# An antibody Fv against a cyanobacterial putative restriction endonuclease domain

Target sequence: MNVYTSVKSTSPETEPDGCIRFSDISWEQFEAIEAAFKDFRGVKFFYLDRLLQIMTVSPEHEIIKKTLCMLLEAYMRANGIRFYGKGGPTLGNRELGGRKEPDDSYDIGTQKIVPDIAIEVVITSGGINTLEFYKRLGVLEVWFWQNSQLSLYYLTGENYEQISRSTFLPDLDLELLLRCAKEPDRYDAVTELLANISPV

Starting Fv: VH: EVQLVESGGGLVQPGGSLRLSCAASGFTISDYAMHWVRQAPGKGLEWVASIYPEYGLSYYADSVKGRFTISADTSKNTAYLQMNSLRAEDTAVYYCARPLYGLAQLAFLYWGQGTLVTVSS VL: DIQMTQSPSSLSASVGDRVTITCRASQSTPYPVAWYQQKPGKAPKLLIYSTSTLQSGVPSRFSGSRSGTDFTLTISSLQPEDFATYYCQQFGNDNIWTFGQGTKVEIK

Predicted structure:
């Protein structure tokens, strides 16, 4: 099992996220649509500048999200880093021109109004400019998981620049994290991460 | 046009109380963080307090914690700073300020003209 | 707590001079810095945010940069209207804001 299922694949073995995009949607129309779905589970909205994305997340999306959460929290706890998992609270408002629920987010050190780190699992690409939304919100660090790759962006001036190390978690080995996150068994993924964390 | 107008400053004795107002126009105050910054005569700027109305959260500088209360009244589009147990070192011009966007900007773009608070016996 | 130490506290310069003002954080920080200009009797004016981003309407002779824990405001060619006091500002981990002590730029 583990020997032959540990290989990461780009083939479409899993059902992708369902995604529908609309243009020229006013904030009022967006609010009405969001309200109509208030009792419907499994739907995520992303609105920015009259563009609306409505997405249903796949089991793969949720597994990736959970695995990253478990690894990051295990790492931070093992290294004495105080954190607060904020999950995916709805962020943004009318004046910002956007609203989004991140896949996950964290405050490092102390609780914050706006997350220090936002995390996005991207199964279906395209559409709305996620980094523009986070720039307006002032989120300093944004992580993307896409196609079994992890990329980190830090807000420098008016733009995000890709970084090779987290500014909030500078000692975290991202290559190790990525390797552990690809482990099919989530329990073993955390065990492997903890076994390979540098003692210093 | 975005404007912030402070009022309510004046002369007060040590141990007294005063409430400052920051009347906002050109935007809806509940959509933004609001900040108070003070400047003692001949001195630098000191952050005093912030309110995040959407979340109902407020934060204070240690120098004023327990004595000052920041609040917002959406129906009047106004932020307030209630100052109790005033001390001579609270003498300053008090500014209110707003960021460029809602809650997220880490810099203060719009400032009022300031209102002077003098605490002397 | 992160302390911001601004230097120099004052300087004298001539029109056309290059002026450099530094704010040093007491420890490494992921948070950016903003810079403000204040003239006597006036409210502060935002010049630079996010460490290096020029606010709309601010002349291009102003620039901001970072090297490690040192944040720098530079005026490439000082103009008569630039004689003022300058402050750096940073957001801290516990949702507090800190201003530097200020730098008064005076005409020589």
């Amino acid at each position: 099992m583990n020997v032959y299922t540990s290989v990461k694949s780009t083939s479409p073995e899993t059902e992708p996220d369902g995604c529908i995009r609309f243009s020229d949607i006013s904030w009022e129309q967006f609010e009405a649509i969001e309200a109509a779905f208030k009792d419907f589970r499994g739907v995520k909205f992303f609105y920015l500048d009259r563009l609306l994305q409505i997405m249903t997340v796949s089991p793969e999306h949720e597994i990736i999200k959970k695995t990253l959460c478990m690894l990051l929290e295990a790492y931070m706890r093992a290294n004495g880093i105080r954190f607060y998992g904020k999950g995916g609270p709805t962020l943004g408002n009318r004046e910002l021109g956007g609203r989004k629920e991140p896949d996950d987010s964290y405050d490092i050190g102390t609780q914050k109004i706006v997350p220090d780190i936002a995390i996005e699992v991207v199964i279906t690409s395209g559409g709305i400019n996620t980094l523009e939304f986070y720039k307006r919100l002032g989120v300093l660090e944004v992580w993307f998981w896409q196609n079994s790759q992890l990329s980190l962006y830090y807000l420098t001036g008016e733009n995000y620049e890709q970084i090779s190390r987290s500014t909030f978690l500078p000692d975290l080995d991202l290559e190790l994290l990525l390797r552990c996150a690809k482990e099919p068994d989530r329990y073993d993924a955390v065990t492997e991460l903890l076994a390979n964390i540098s003692p210093v | 046009e975005v404007q912030l107008v402070e009022s309510g400053g004046g002369l007060v004795q040590p141990g007294g109380s005063l409430r400052l107002s920051c009347a906002a126009s050109g935007f809806t105050i509940s959509d933004y963080a609001m900040h108070w910054v003070r400047q003692a005569p001949g001195k630098g700027l000191e952050w005093v307090a912030s309110i995040y109305p959407e979340y109902g959260l407020s934060y204070y500088a240690d120098s004023v914690k327990g004595r000052f209360t920041i609040s917002a009244d959406t129906s009047k589009n106004t932020a307030y700073l209630q100052m109790n147990s005033l001390r001579a070192e609270d003498t300053a011009v008090y500014y209110c300020a707003r960021p460029l966007y809602g809650l997220a900007q880490l810099a203060f773009l719009y400032w009022g003209q300031g209102t002077l608070v003098t605490v002397s016996s | 707590d992160i302390q911001m130490t601004q230097s120099p506290s004052s300087l004298s310069a001539s029109v056309g001079d290059r002026v450099t003002i530094t704010c040093r954080a007491s420890q490494s920080t992921p948070y950016p810095v903003a810079w403000y200009q204040q003239k006597p009797g006036k409210a502060p004016k935002l010049l630079i945010y996010s460490t290096s981003t020029l606010q709309s309407g601010v002349p291009s002779r102003f620039s901001g940069s970072r090297s490690g824990t040192d944040f720098t405001l530079t005026i490439s060619s000082l103009q008569p209207e630039d004689f003022a006091t300058y402050y750096c500002q940073q957001f801290g981990n516990d949702n507090i804001w800190t201003f530097g002590q200020g730098t008064k730029v005076e005409i020589k």

The target is a putative restriction endonuclease domain-containing protein from Cyanobacteriota, possibly one domain of it. All structures and binding outcomes here are computational estimates, and none has been measured. Binder residues carry VH or VL, and all others are the target's. Numbering runs sequentially along each chain.

The site consists mostly of loops. At the start, VH meets target E95, L96 and I113. VL covers T110 to K112, D116, the hydrophobic L140 and F168, and parts of the stretch from Y154 to E158.

## Around target E95 and G138

Trial 1, VH Y32V + VH A104S + VL T51S, is predicted to bind better and becomes the working design. VH V32 rests against target E95, where the tyrosine made a hydrogen bond. The VH T28 backbone now bonds to E95, and VH D31 settles against N93 and E95, so the smaller residue may let CDR-H1 sit closer. VH S104 only grazes the target, VL S51 makes no steady contact, and CDR-H3 loses contacts with L96 and I113. No single mutation can take the credit.

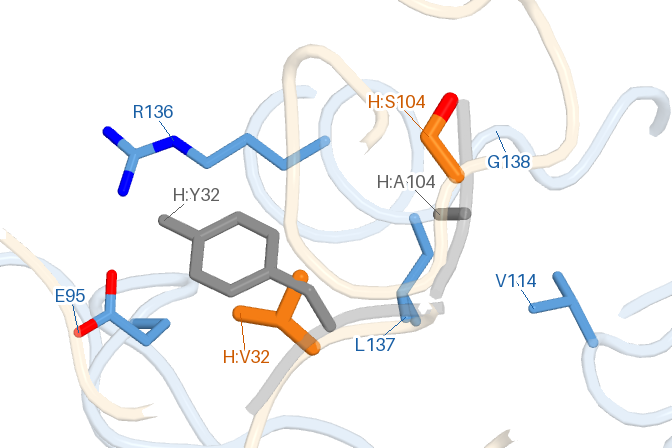
VH A104S and VH Y32V near target E95, R136 and L137, with old side chains gray, new ones orange and target residues blue. In every panel, a dashed line is a polar contact in that particular model; the discussion ignores those that don't recur across predictions.

Trial 2, VH L106F, ranks about the same, and the leucine stays. The ring keeps the contact with target G138 and exchanges L155 for L140. VL Y49 gains a hydrogen bond to E158, while VH T28 loses its bond to E95.

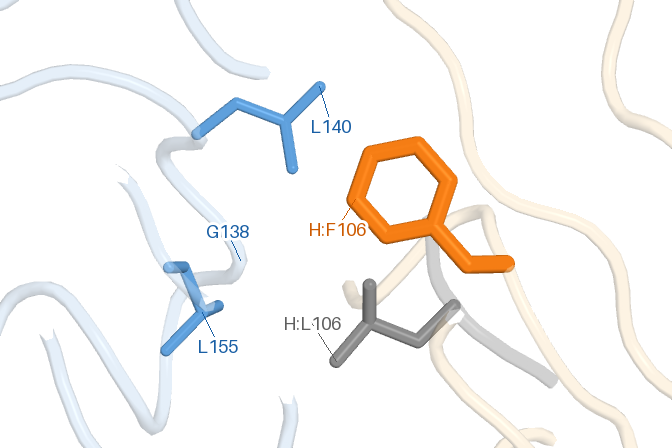
VH L106F beside target G138, L140 and L155.

Trial 3, VH L106Y, leaves predicted affinity essentially unchanged and is not kept. Tyrosine lies against target G138 and L140 and hydrogen-bonds to the G138 backbone, while the VH T28 bond again disappears. This position seems to accept a ring without profiting from it.

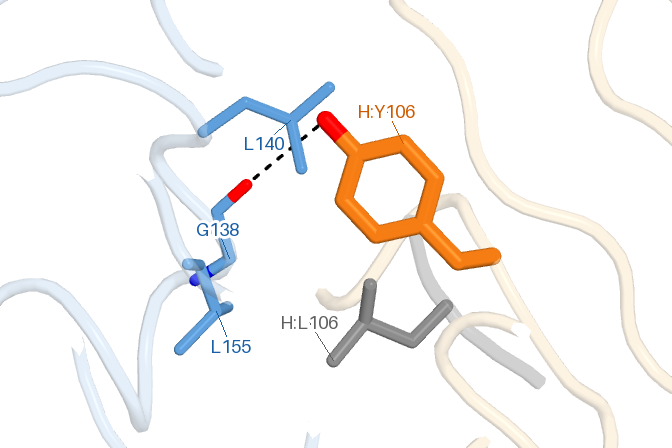
VH L106Y beside target G138, L140 and L155.

## Target R136 and the VL contacts

In trial 4, VH Y59V + VH Y101N + VL P30S, predicted affinity falls, so the working design stands. VL S30 keeps the backbone hydrogen bond to target Y154 and adds bonds to T167. VH N101 still meets R136, and VH V59 loses a faint contact with I113. The added bonds may not repay the loss of proline's rigidity or of the aromatic surfaces.

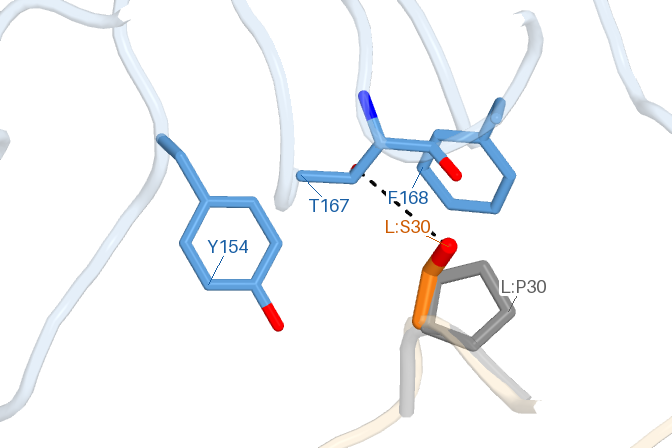
VL P30S with target Y154, T167 and F168.

Trial 5, VH D31S + VH Y101Q + VL N95V, is expected to be a weaker binder and is dropped. VH S31 removes a negative charge near target E95 but lies less snugly against N93. VH Q101 hardly reaches R136, and VL V95 cannot make asparagine's hydrogen bond to the Q111 backbone. These losses plausibly outweigh any relief of charge repulsion.

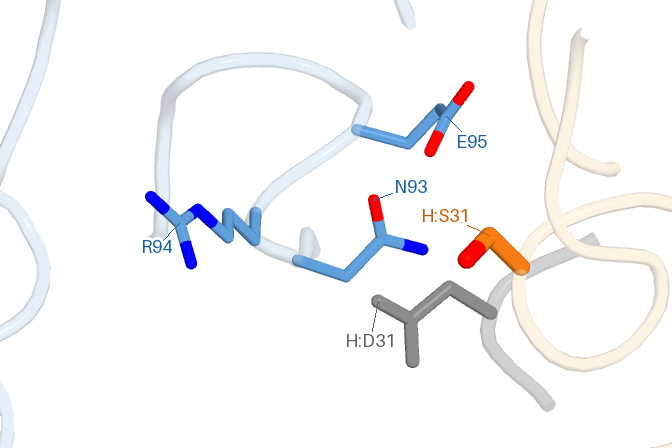
VH D31S with target N93, R94 and E95.

Trial 6, VH Y101F + VH S104V + VL S50H, ranks roughly level with the working design and is set aside. VH F101 preserves the contact with target R136, and VH V104 reaches I113. VL H50 adds contact with L155 and a hydrogen bond to the G157 backbone. CDR-H1 meanwhile loses contacts with E95, which may offset the gains.

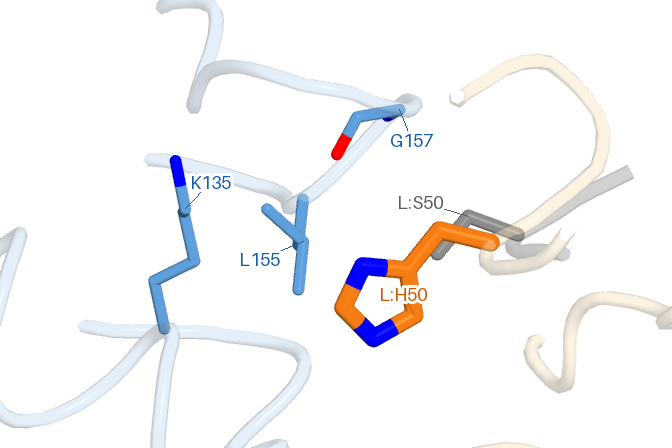
VL S50H near target K135, L155 and G157.

## The hydrophobic patch at target I113, V114 and L137

Trial 7, VH V32Y + VH L103G + VH Q105P, is predicted to bind far worse and is discarded. VH Y32 regains its hydrogen bond to target E95, but CDR-H1 loses its backbone bonds to E95 and N93. VH G103 gives up leucine's contact with L137, while VH P105 stays against V114. A displaced CDR-H1 and a stripped hydrophobic contact are both plausible causes.

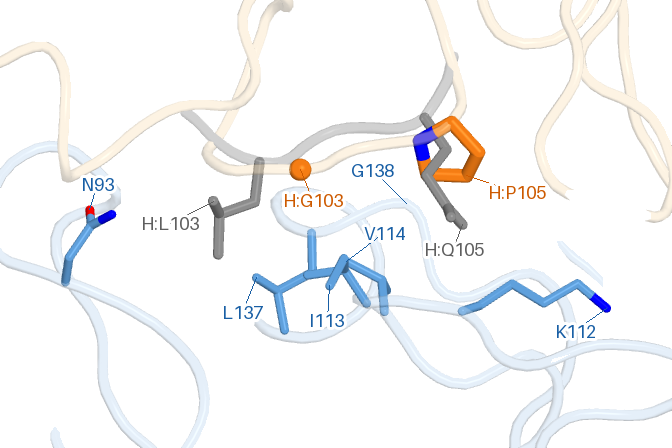
VH Q105P and VH L103G near target I113, V114 and L137.

Trial 8, VH L103Y, is predicted to boost binding and joins the working design. Leucine leaned on target L137, whereas tyrosine spans G92, I113, V114 and L137 and hydrogen-bonds to the G92 backbone. VH S104 also gains bonds to the R136 and L137 backbones. The gain belongs to this one mutation, probably because the ring covers nonpolar surface while its hydroxyl finds a polar partner. The VH T28 bond is lost here too, so it appears dispensable.

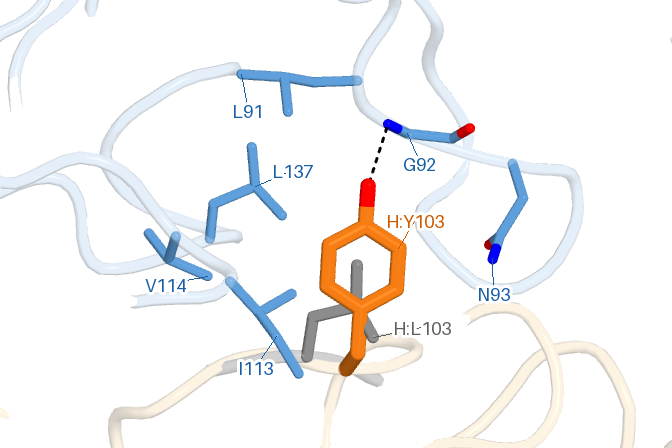
VH L103Y among target G92, I113, V114 and L137.

With trial 9, VH L57I + VH Q105P, predicted affinity rises, and both mutations carry forward. VH I57 touches target I113 as leucine did. VH P105 keeps V114 but gives up glutamine's hydrogen bonds to the L137 and G138 backbones, and the VH S104 bonds go too. Across the interface, VL P30 gains contact with T167, and VL S52 bonds to the T156 backbone. Proline may stiffen CDR-H3 in a useful shape, though the isoleucine could also contribute.

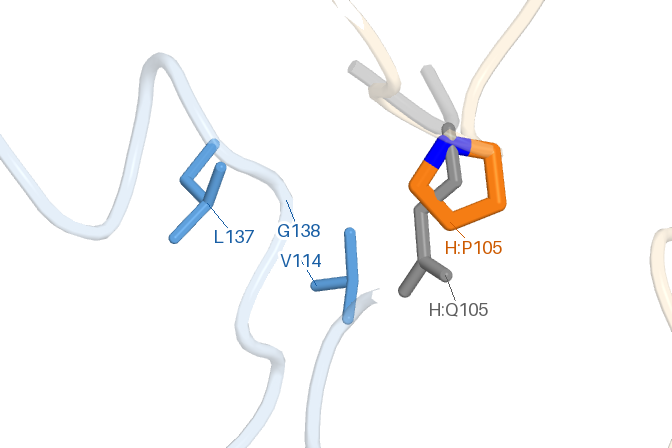
VH Q105P beside target V114, L137 and G138.

## Target L140, F168 and the surrounding interface

Trial 10, VH Y101V + VL P30F + VL Y31W, ranks far worse and is not adopted. VL F30 retains proline's contacts, and VH V101 touches target L96 as well as R136. VL W31, however, loses tyrosine's hydrogen bonds to K112 and D116 and its contact with F168. The bond from VL N93 to K112 also breaks. Disruption of this polar network is a likely cause, although it is not isolated.

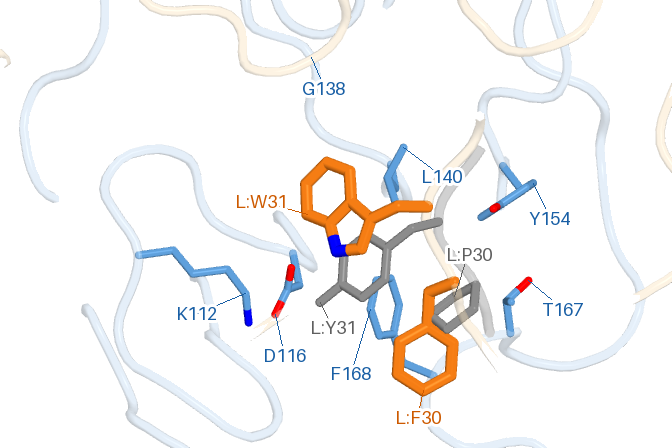
VL Y31W and VL P30F with target K112, D116, L140, Y154 and F168.

Trial 11, VL P30S + VL P32I + VL S50G, is predicted to diminish binding sharply, leaving the working design as it is. VL I32 reaches target G138 in addition to L140, but VL S30 loses the Y154 bond and the contacts with T167 and F168. VL G50 only brushes G157. Although unmutated, VL Y31 loses its bonds to K112 and D116, which suggests that the flanking prolines hold it in place.

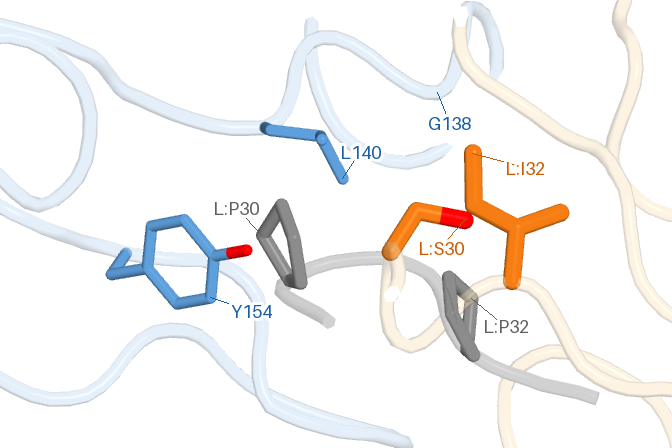
VL P30S and VL P32I near target G138, L140 and Y154, with the old binder laid onto the new pose.

Trial 12, VH P105Q + VL G92Y, is expected to give a weaker binder and is dropped. VH Q105 and VH S104 recover their hydrogen bonds to the target backbone, while the VL contacts with T167 and T156 vanish. VL Y92, like the glycine, finds no steady partner. The result fits a preference for VH P105, but replacing a glycine could also strain CDR-L3.

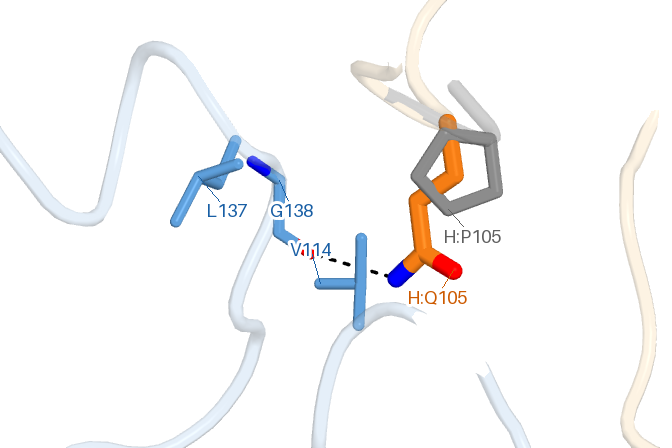
VH P105Q beside target V114, L137 and G138.

For trial 13, VH D31N + VH Y101M + VH L106V, predicted affinity falls, and none is kept. VH N31 holds target N93 but loses E95, and the shorter VH V106 scarcely reaches G138. VH M101 keeps R136 and adds L96, while VL N93 loses its bond to K112. Several small losses may add up.

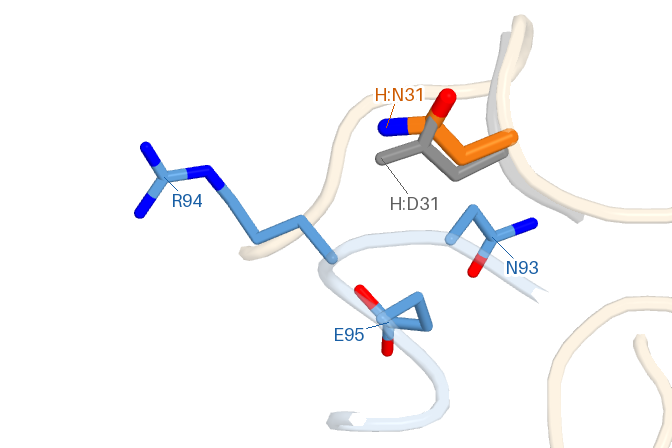
VH D31N with target N93, R94 and E95.

Trial 14, VL P30I, ranks worse, so the proline stays. Isoleucine keeps the backbone bond to target Y154 and the contact with F168 but loses T167, and VL S52 loses its bond to T156. New CDR-H3 contacts do not compensate. Hydrophobicity alone seems insufficient here, and proline's ring probably helps shape the loop.

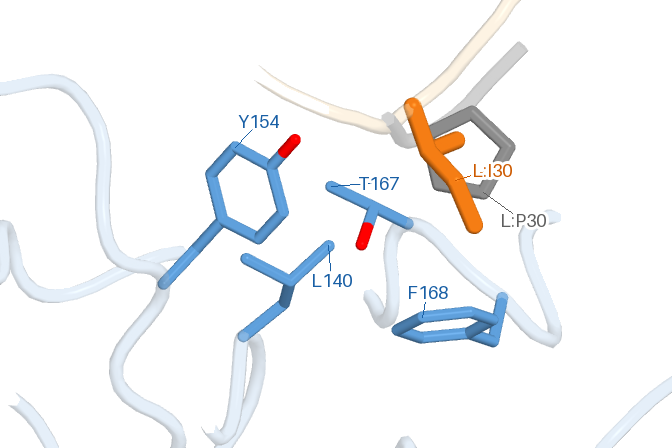
VL P30I with target L140, Y154, T167 and F168.

## The whole interface

The best design comes from trial 9 and is predicted to bind far better than the start. It carries VH Y32V + VH L57I + VH L103Y + VH A104S + VH Q105P + VL T51S.

Final Fv: VH: EVQLVESGGGLVQPGGSLRLSCAASGFTISDVAMHWVRQAPGKGLEWVASIYPEYGISYYADSVKGRFTISADTSKNTAYLQMNSLRAEDTAVYYCARPLYGYSPLAFLYWGQGTLVTVSS VL: DIQMTQSPSSLSASVGDRVTITCRASQSTPYPVAWYQQKPGKAPKLLIYSSSTLQSGVPSRFSGSRSGTDFTLTISSLQPEDFATYYCQQFGNDNIWTFGQGTKVEIK

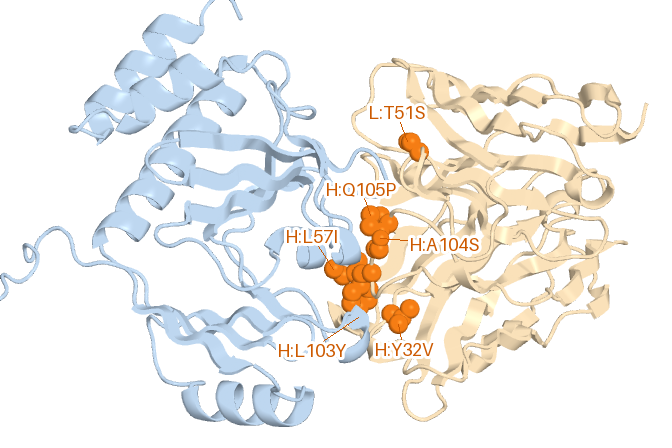
The final complex, with the target pale blue, the binder pale orange and side chains that differ from the start as orange spheres.

The predictions favor a tyrosine held between prolines in CDR-L1. VL Y31 bonds to target K112 and D116, while VL P30 and VL P32 cover F168 and L140. Nearby, the amides VL N93 and VL N95 supply hydrogen bonds to K112 and the Q111 backbone.

On VH, the clearest preference is VH Y103, which reaches the I113, V114 and L137 patch when introduced, though those contacts are not among the final model's steady ones. VH V32 at E95, VH I57 at I113 and VH P105 at V114 are compact nonpolar residues favored as parts of combinations. Aromatic replacements for VH L106 bring no predicted gain. A ring is the safer choice at VH Y101, beside R136, since every nonaromatic replacement ranks worse, always in company with other mutations.

The predictions argue against disturbing the CDR-L1 motif, and against choosing mutations just for added hydrogen bonds. On this target, loop shape and surface fit appear to matter at least as much.